Client: My target is the bacterial glycine cleavage system H protein: MNKLNFPPDLLYHPEHLWVRRLEDGLALIGVSDFAQDQLGKVVYIDLPQPDDAVEAGREMGAIESAKSVSDLIAPLSGVVVEVNAALDQDPSPLNADPYGQGWIAKIRPSQPEELDALLPVHEYLRRIQ

My starting design is a 63-residue minibinder: PSPEELEENAAEIRFLRKLYRKAERRLFQHVANNGEAAYTKDRYYRLVRRLEEIREEIRELQQ

The two are predicted to dock like this:
Amino acid sequence: MNKLNFPPDLLYHPEHLWVRRLEDGLALIGVSDFAQDQLGKVVYIDLPQPDDAVEAGREMGAIESAKSVSDLIAPLSGVVVEVNAALDQDPSPLNADPYGQGWIAKIRPSQPEELDALLPVHEYLRRIQ
Amino acid sequence: PSPEELEENAAEIRFLRKLYRKAERRLFQHVANNGEAAYTKDRYYRLVRRLEEIREEIRELQQ
Repeated sequence: MNKLNFPPDLLYHPEHLWVRRLEDGLALIGVSDFAQDQLGKVVYIDLPQPDDAVEAGREMGAIESAKSVSDLIAPLSGVVVEVNAALDQDPSPLNADPYGQGWIAKIRPSQPEELDALLPVHEYLRRIQ
Repeated sequence: PSPEELEENAAEIRFLRKLYRKAERRLFQHVANNGEAAYTKDRYYRLVRRLEEIREEIRELQQ
């Protein structure tokens, strides 16, 4: 069974990232189950750094797998506040738990209205079909 | 090495060279974005290490 999961309480980006709003106004991001499935076994992630400025639609890192490499595209503009440094040693949570332990970065949005342009789950699912 | 093994190695080398070129671009962009500060950030050293790992893997396949 390879049924992919897409939590309905997340926002999604066309470049296959998810975004979860946090209570402190930060945004938690990672790759969707679709993205990790397309990549296959991840072997390396080029994480951004805390204090990096990122711009929506621009590269902020990369994910390398056994068979492919994909740019990590920022879903929002802002400043990186924290990264999941555990992924440096072991990126397997990107495949095994993309919505949980596979989280990649926390961003402080500089343009909060960009959240309104992200896709609810229904629209994201239509796009990947 | 067998002919099958030689073909598998060649395909892997082509993919590894793609990884190398992309990581090298990210390293250059990191330096361009940060100037002198680039060398104070963990990302610089992680990218350098990644490039060396890729080069070593290619070398091993060419033996």

How does it sit on the target?

Consultant: It mainly uses two helices. On helix 1, Phe15 rests against the target's Ala66, Lys67 and Ser68 loop, Leu19 against target Glu64 and Val69, and Lys22 against that same valine. Arg26 lies over target Ala62 and forms salt bridges with target Asp46 and Glu64.

On helix 3, Arg43 pairs with target Asp46, Arg46 with target Asp88, and Arg50 with target Glu64, while the binder's Leu47 leans on target Asp46. From a binder loop, Lys41 reaches target Gln49 and Asp52. These structures and all the changes in binding are computed, not measured.

Client: Is there any binding penalty from mutating the binder's Arg26 to Tyr and Arg43 to Gly?

Consultant: Yes, a large predicted penalty. Both arginines originally pair with target Asp46, and neither replacement is charged. Lost salt bridges are a plausible cause, but the mutant has no reliable pose, and the two effects cannot be separated.

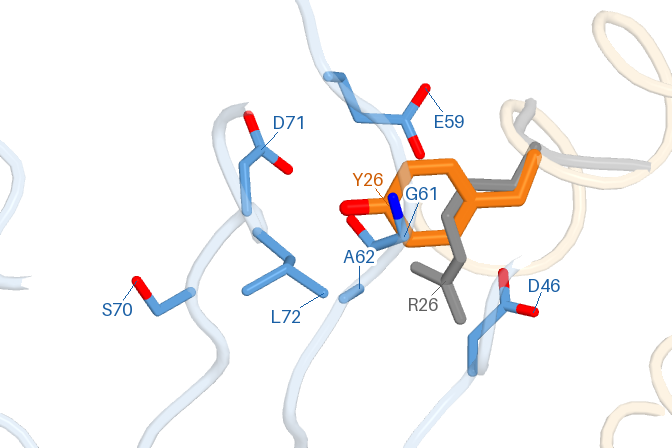
Arg26 to Tyr, overlaid on the earlier pose, with the old side chain gray, the new one orange, and target residues including Asp46 and Ala62 blue. In every panel, a dashed line is a polar contact in that particular model; the description keeps to bonds found in a majority of the models.

Client: Would a mutant with Lys22 to Arg and Leu47 to Thr bind less well than the incumbent, our best design so far?

Consultant: No, about as well in the predictions, so the starting design stays. Arg22 still touches target Val69 and adds a salt bridge to target Asp71, while the smaller Thr47 only grazes target Tyr44 and Asp46. Binder Arg43 gains contacts and Lys41 loses its salt bridge, so gains and losses may cancel.

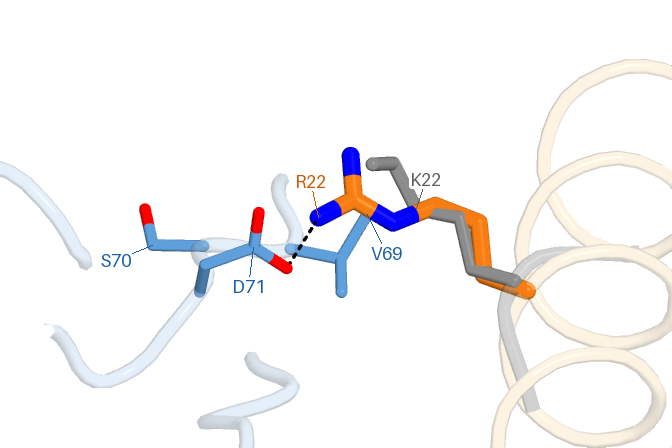
Lys22 to Arg, beside target Val69, Ser70 and Asp71.

Client: Do Phe15 to Leu and Arg43 to Glu make the binder stickier?

Consultant: No, it is predicted to be far less sticky, with no dependable pose. Leucine offers the target loop less surface, and glutamate puts a negative charge where arginine pairs with target Asp46. Either could hurt.

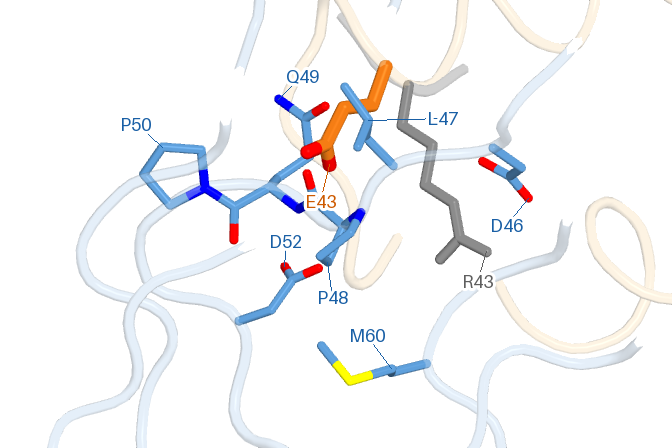
Arg43 to Glu, overlaid on the earlier pose near target Asp46, Gln49 and Asp52.

Client: Any penalty from Arg50 to Gln alone?

Consultant: Yes, a heavy one is predicted. Arg50 lies against target Tyr44 while pairing with target Glu64. Glutamine is shorter and neutral, so it cannot supply that salt bridge, which may be why the mutant cannot be placed with confidence.

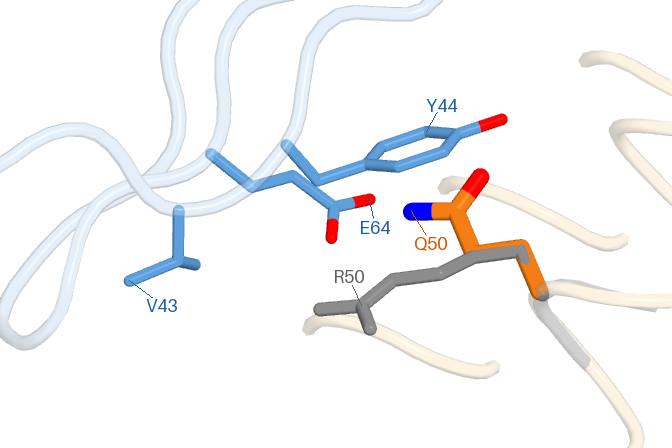
Arg50 to Gln, overlaid on the earlier pose near target Tyr44 and Glu64.

Client: Would the Arg50 to Trp mutant bind less well than the incumbent?

Consultant: Yes, far less well by prediction, and its pose is uncertain. Tryptophan could in principle stack on target Tyr44, but it has no charge for target Glu64. Together with the glutamine result, this suggests the site needs a long, positive side chain.

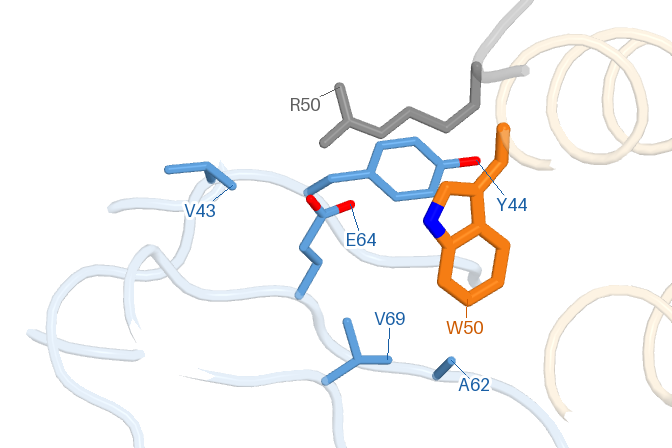
Arg50 to Trp, with target Val43, Tyr44 and Glu64.

Client: Does Phe15 to Leu by itself make the binder stickier?

Consultant: No, much less sticky, as modelled. Phenylalanine covers target Ala66, Lys67 and Ser68, whereas leucine reaches only the lysine. The binder's Leu47 also loses touch with target Asp46. Being hydrophobic seems insufficient at position 15, where the broad ring probably matters.

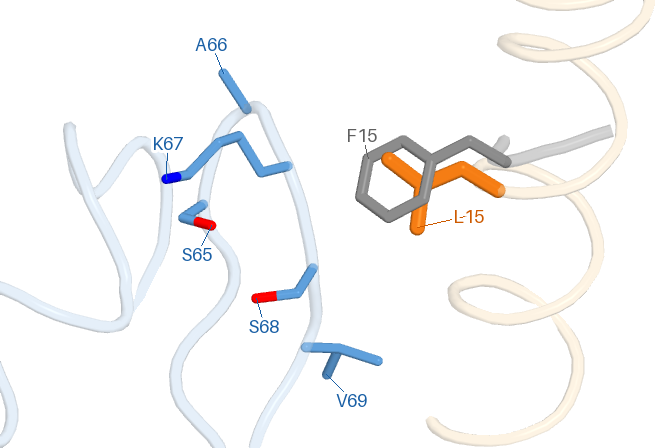
Phe15 to Leu, beside target Ala66, Lys67 and Ser68.

Client: Is there a cost to combining Leu19 to Tyr with Arg50 to Gln?

Consultant: Yes, a steep predicted cost, and no trustworthy pose. Arg50 to Gln is already very damaging alone, so this says little about how tyrosine suits leucine's spot against target Glu64 and Val69.

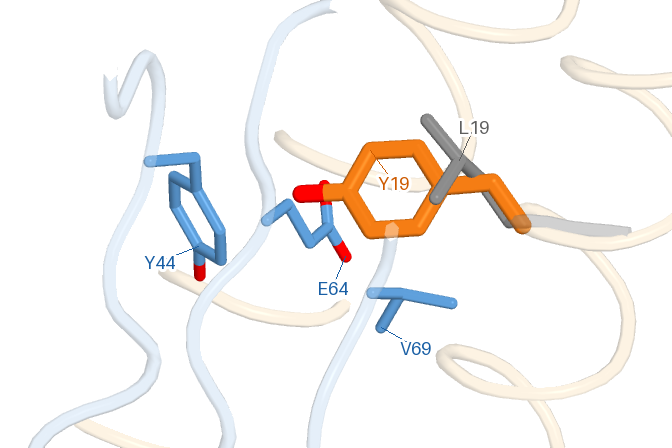
Leu19 to Tyr, overlaid on the earlier pose near target Tyr44, Glu64 and Val69.

Client: Would Arg at position 15, in place of Phe, weaken binding?

Consultant: Yes, predicted binding is far weaker. The mutation removes the ring from the target loop and may bring a positive charge near target Lys67. That is an inference, since the mutant's placement is unresolved.

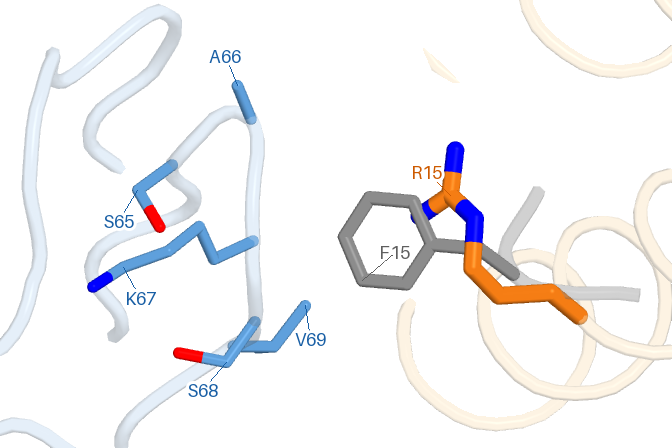
Phe15 to Arg, with target Ala66, Lys67 and Ser68.

Client: Does Asn34 to His make it stickier?

Consultant: Yes, it is predicted to be stickier, and this mutant becomes the incumbent. Asn34, on helix 1, has no lasting target contact, whereas histidine hydrogen-bonds to target Asp52, plausibly thanks to its longer reach. Binder Arg26 also picks up target Glu59, although Lys41 loses its salt bridge to target Asp52 and Arg46 its hydrogen bond to target Gln49.

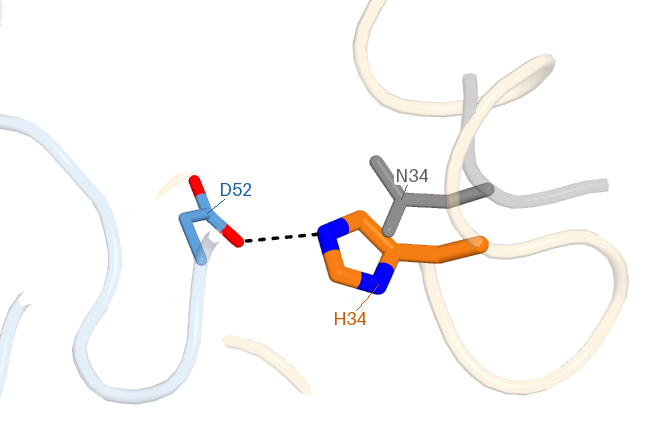
Asn34 to His, beside target Asp52.

Client: Any penalty from adding Leu19 to Phe and Arg49 to Trp?

Consultant: Yes, a large computed penalty. In the incumbent, Leu19 fits against target Glu64 and Val69, and Arg49 on helix 3 pairs with target Asp88. Crowding at the first site or lost charge at the second could be responsible, but there is no reliable pose to inspect.

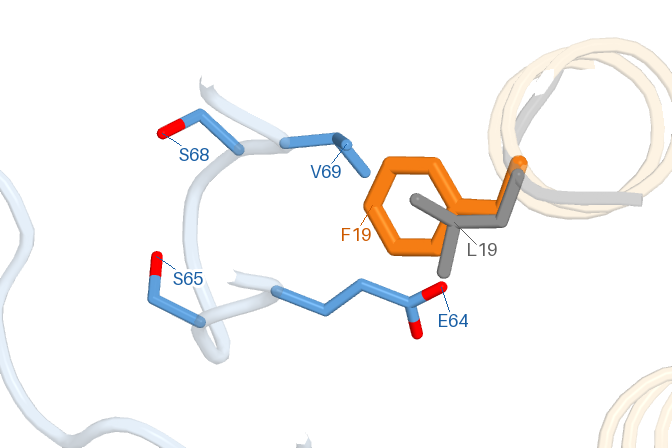
Leu19 to Phe, with target Glu64 and Val69.

Client: Would a mutant with Glu12 to Arg and Leu19 to Val bind less well than the incumbent?

Consultant: No, it is expected to bind better, and both mutations join His34 in the incumbent. Glu12, on helix 1, makes no steady contact, but arginine hydrogen-bonds to the backbone of target Ala66. The smaller Val19 retains leucine's contacts with target Glu64 and Val69. The new bond is a tempting explanation, though neither mutation is tested alone.

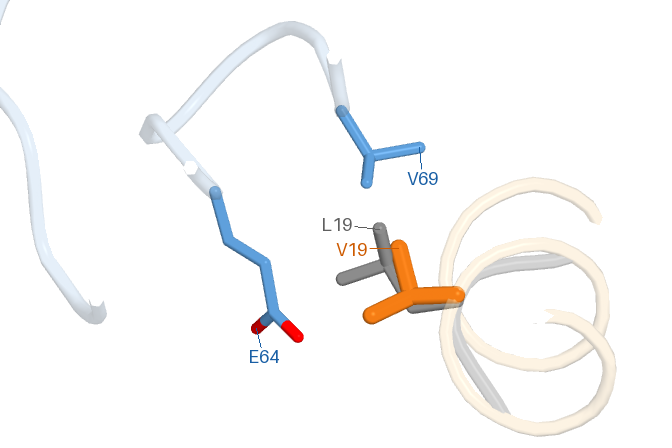
Leu19 to Val, beside target Glu64 and Val69.

Client: Do Lys41 to Phe and Asp42 to Glu make it stickier?

Consultant: No, less sticky in the predictions. Position 41 still rests on target Gln49, and position 42 still only brushes it. The cost may lie in three hydrogen bonds lost elsewhere: His34 to target Asp52, the Arg43 backbone to target Gln49, and Arg46 to the backbone of target Leu47.

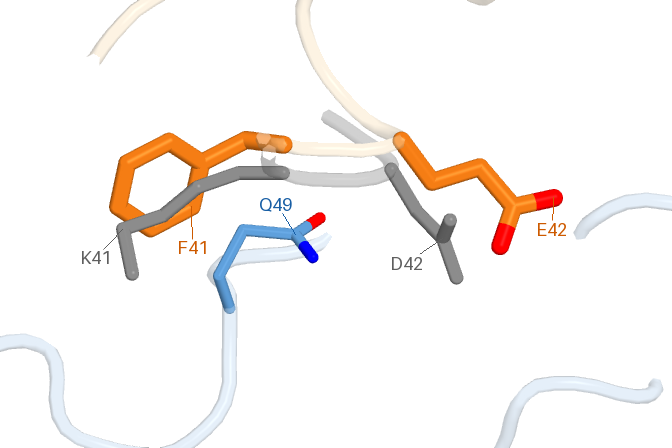
Lys41 to Phe and Asp42 to Glu, beside target Gln49.

Client: Any penalty from Lys18 to Tyr with His30 to Met?

Consultant: None predicted, and no bonus either, so neither is kept. On helix 1, tyrosine settles against target Val69, which Lys18 only skims, while position 30 has no steady contact either way. Extra contact does not necessarily improve a design.

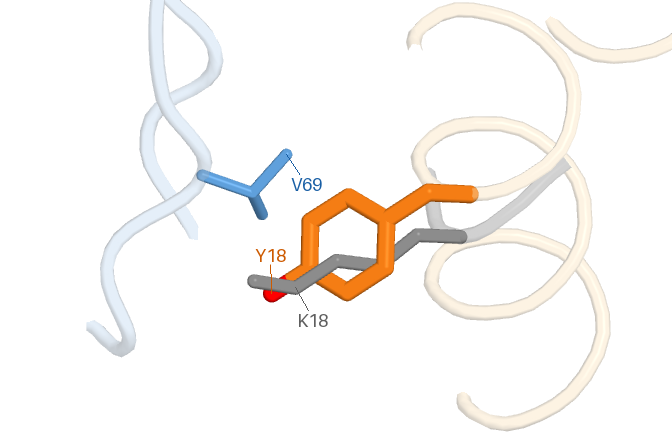
Lys18 to Tyr, beside target Val69.

Client: Would the Val31 to Ile mutant bind less well?

Consultant: No, about as well, as computed, and the incumbent stays. Neither side chain at this helix 1 position engages the target, so an extra methyl group presumably has little to act on.

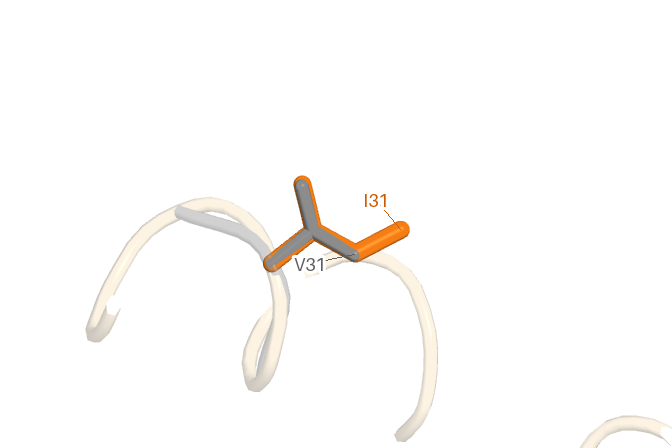
Val31 to Ile, with no target residue near enough to draw.

Client: Does the binder's Leu47 to Tyr make it stickier?

Consultant: No, it is predicted to be far less sticky. Tyrosine keeps leucine's contact with target Asp46 and even adds a hydrogen bond to it. However, binder Arg43 shifts toward new partners, and the hydrogen bonds from His34, the Arg43 backbone and Arg46 disappear. The larger ring seems to disturb the surrounding network.

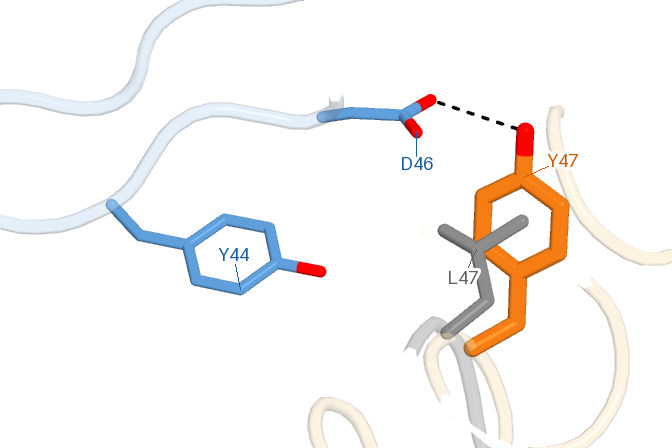
Leu47 to Tyr, beside target Tyr44 and Asp46.

Client: Does Arg46 to Asn carry a penalty?

Consultant: Neither a penalty nor a bonus is predicted, so Arg46 stays. The arginine touches target Asp46, Leu47 and Asp88, while the asparagine makes just a backbone hydrogen bond with target Tyr44. That bond may compensate, or the arginine may contribute less than its contacts suggest.

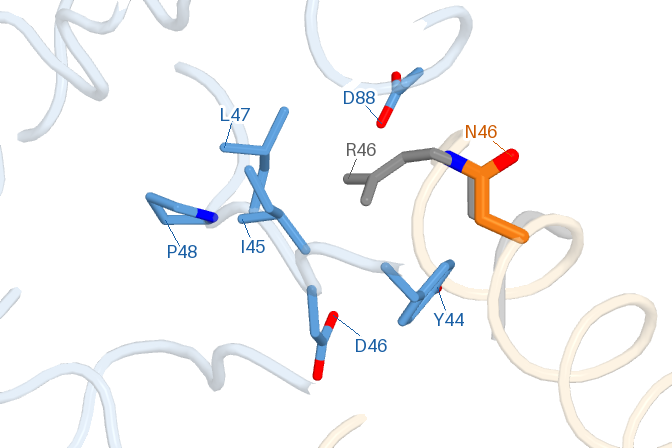
Arg46 to Asn, with target Tyr44, Asp46, Leu47 and Asp88.

Client: Would Arg14 to Glu with His30 to Met bind less well than the incumbent?

Consultant: No, predicted binding is about equal, and neither is adopted. Position 14 on helix 1 has no steady target contact with either charge, which probably explains the tolerance. Met30 just grazes target Gln49, and binder Arg43 adds contact with target Pro48, to no evident benefit.

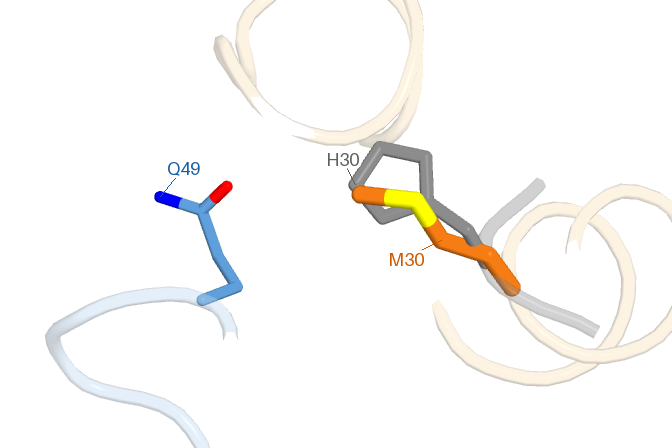
His30 to Met, near target Gln49.

Client: Do Lys41 to Phe and Arg46 to Asn together make it stickier?

Consultant: No, far less sticky, as modelled. The binder shifts, both positions lose their hold on the target, and the hydrogen bonds from His34 and the Arg43 backbone go too. Arg46 to Asn is tolerated alone, so suspicion falls on Phe41 or on the combination.

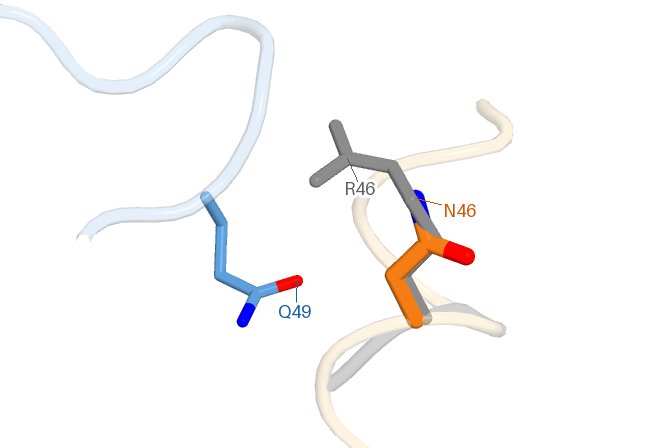
Arg46 to Asn near target Gln49, with the old binder overlaid on the new pose.

Client: Any penalty from Phe15 to Glu with Leu47 to Phe?

Consultant: Yes, a large predicted one. Glu15 gives up the ring's contacts with target Lys67 and Ser68, and Arg12 loses its bond to target Ala66. Phe47 still lies against target Asp46. The earlier mutants make position 15 the likelier cause, but a ring at 47 may contribute.

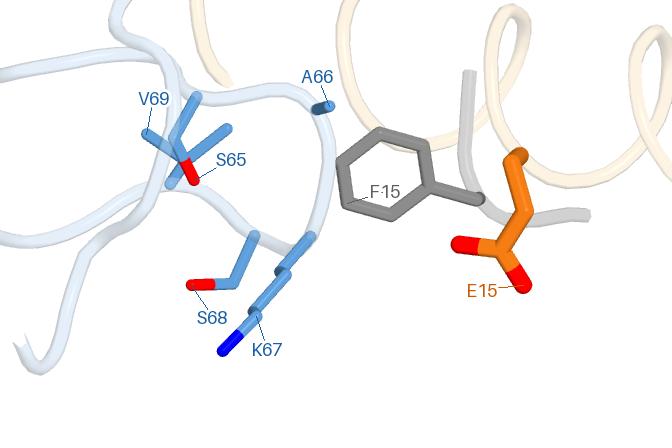
Phe15 to Glu, with target Ala66, Lys67 and Ser68.

Client: Which design comes out best overall?

Consultant: The one carrying Glu12 to Arg, Leu19 to Val and Asn34 to His. It is predicted to bind far better than the start, and its interface is modelled with confidence. Its sequence is: PSPEELEENAARIRFLRKVYRKAERRLFQHVANHGEAAYTKDRYYRLVRRLEEIREEIRELQQ

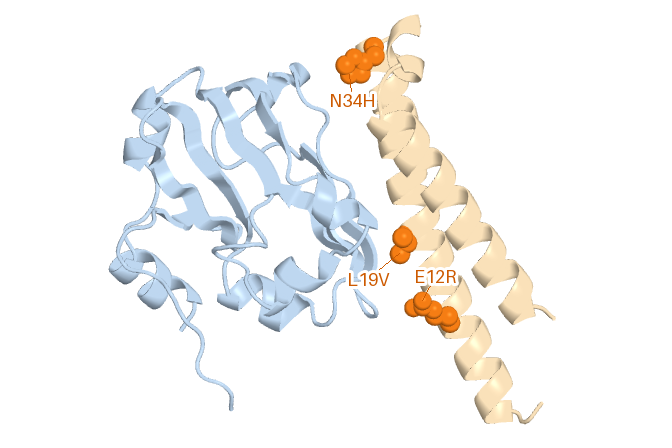
The final complex, with the target pale blue, the binder pale orange, and the side chains that differ from the start as orange spheres.

Client: So what does this target want from a binder?

Consultant: The predictions favor long, positive side chains facing its acidic residues: Arg26 and Arg43 at target Asp46, Arg26 and Arg50 at target Glu64, and Arg49 at target Asp88. The evidence is cleanest for Arg50, since the others change only alongside a second mutation. Arg46 can give way to asparagine if nothing else changes.

They also favor a phenylalanine ring at 15 against the target loop, a modest aliphatic residue at 19 against target Val69, and histidine at 34 to hydrogen-bond with target Asp52. Arg12, which reaches the loop's backbone, is favored in combination with Val19.

They argue against replacing Phe15 or Arg50 and against tyrosine at binder position 47. With less certainty, they disfavor aromatic rings at 19 and 41, and removing the charge at 26, 43 or 49. Changes at 14, 18, 30 and 31 make little predicted difference, and a new contact is best judged by what happens to the rest of the interface.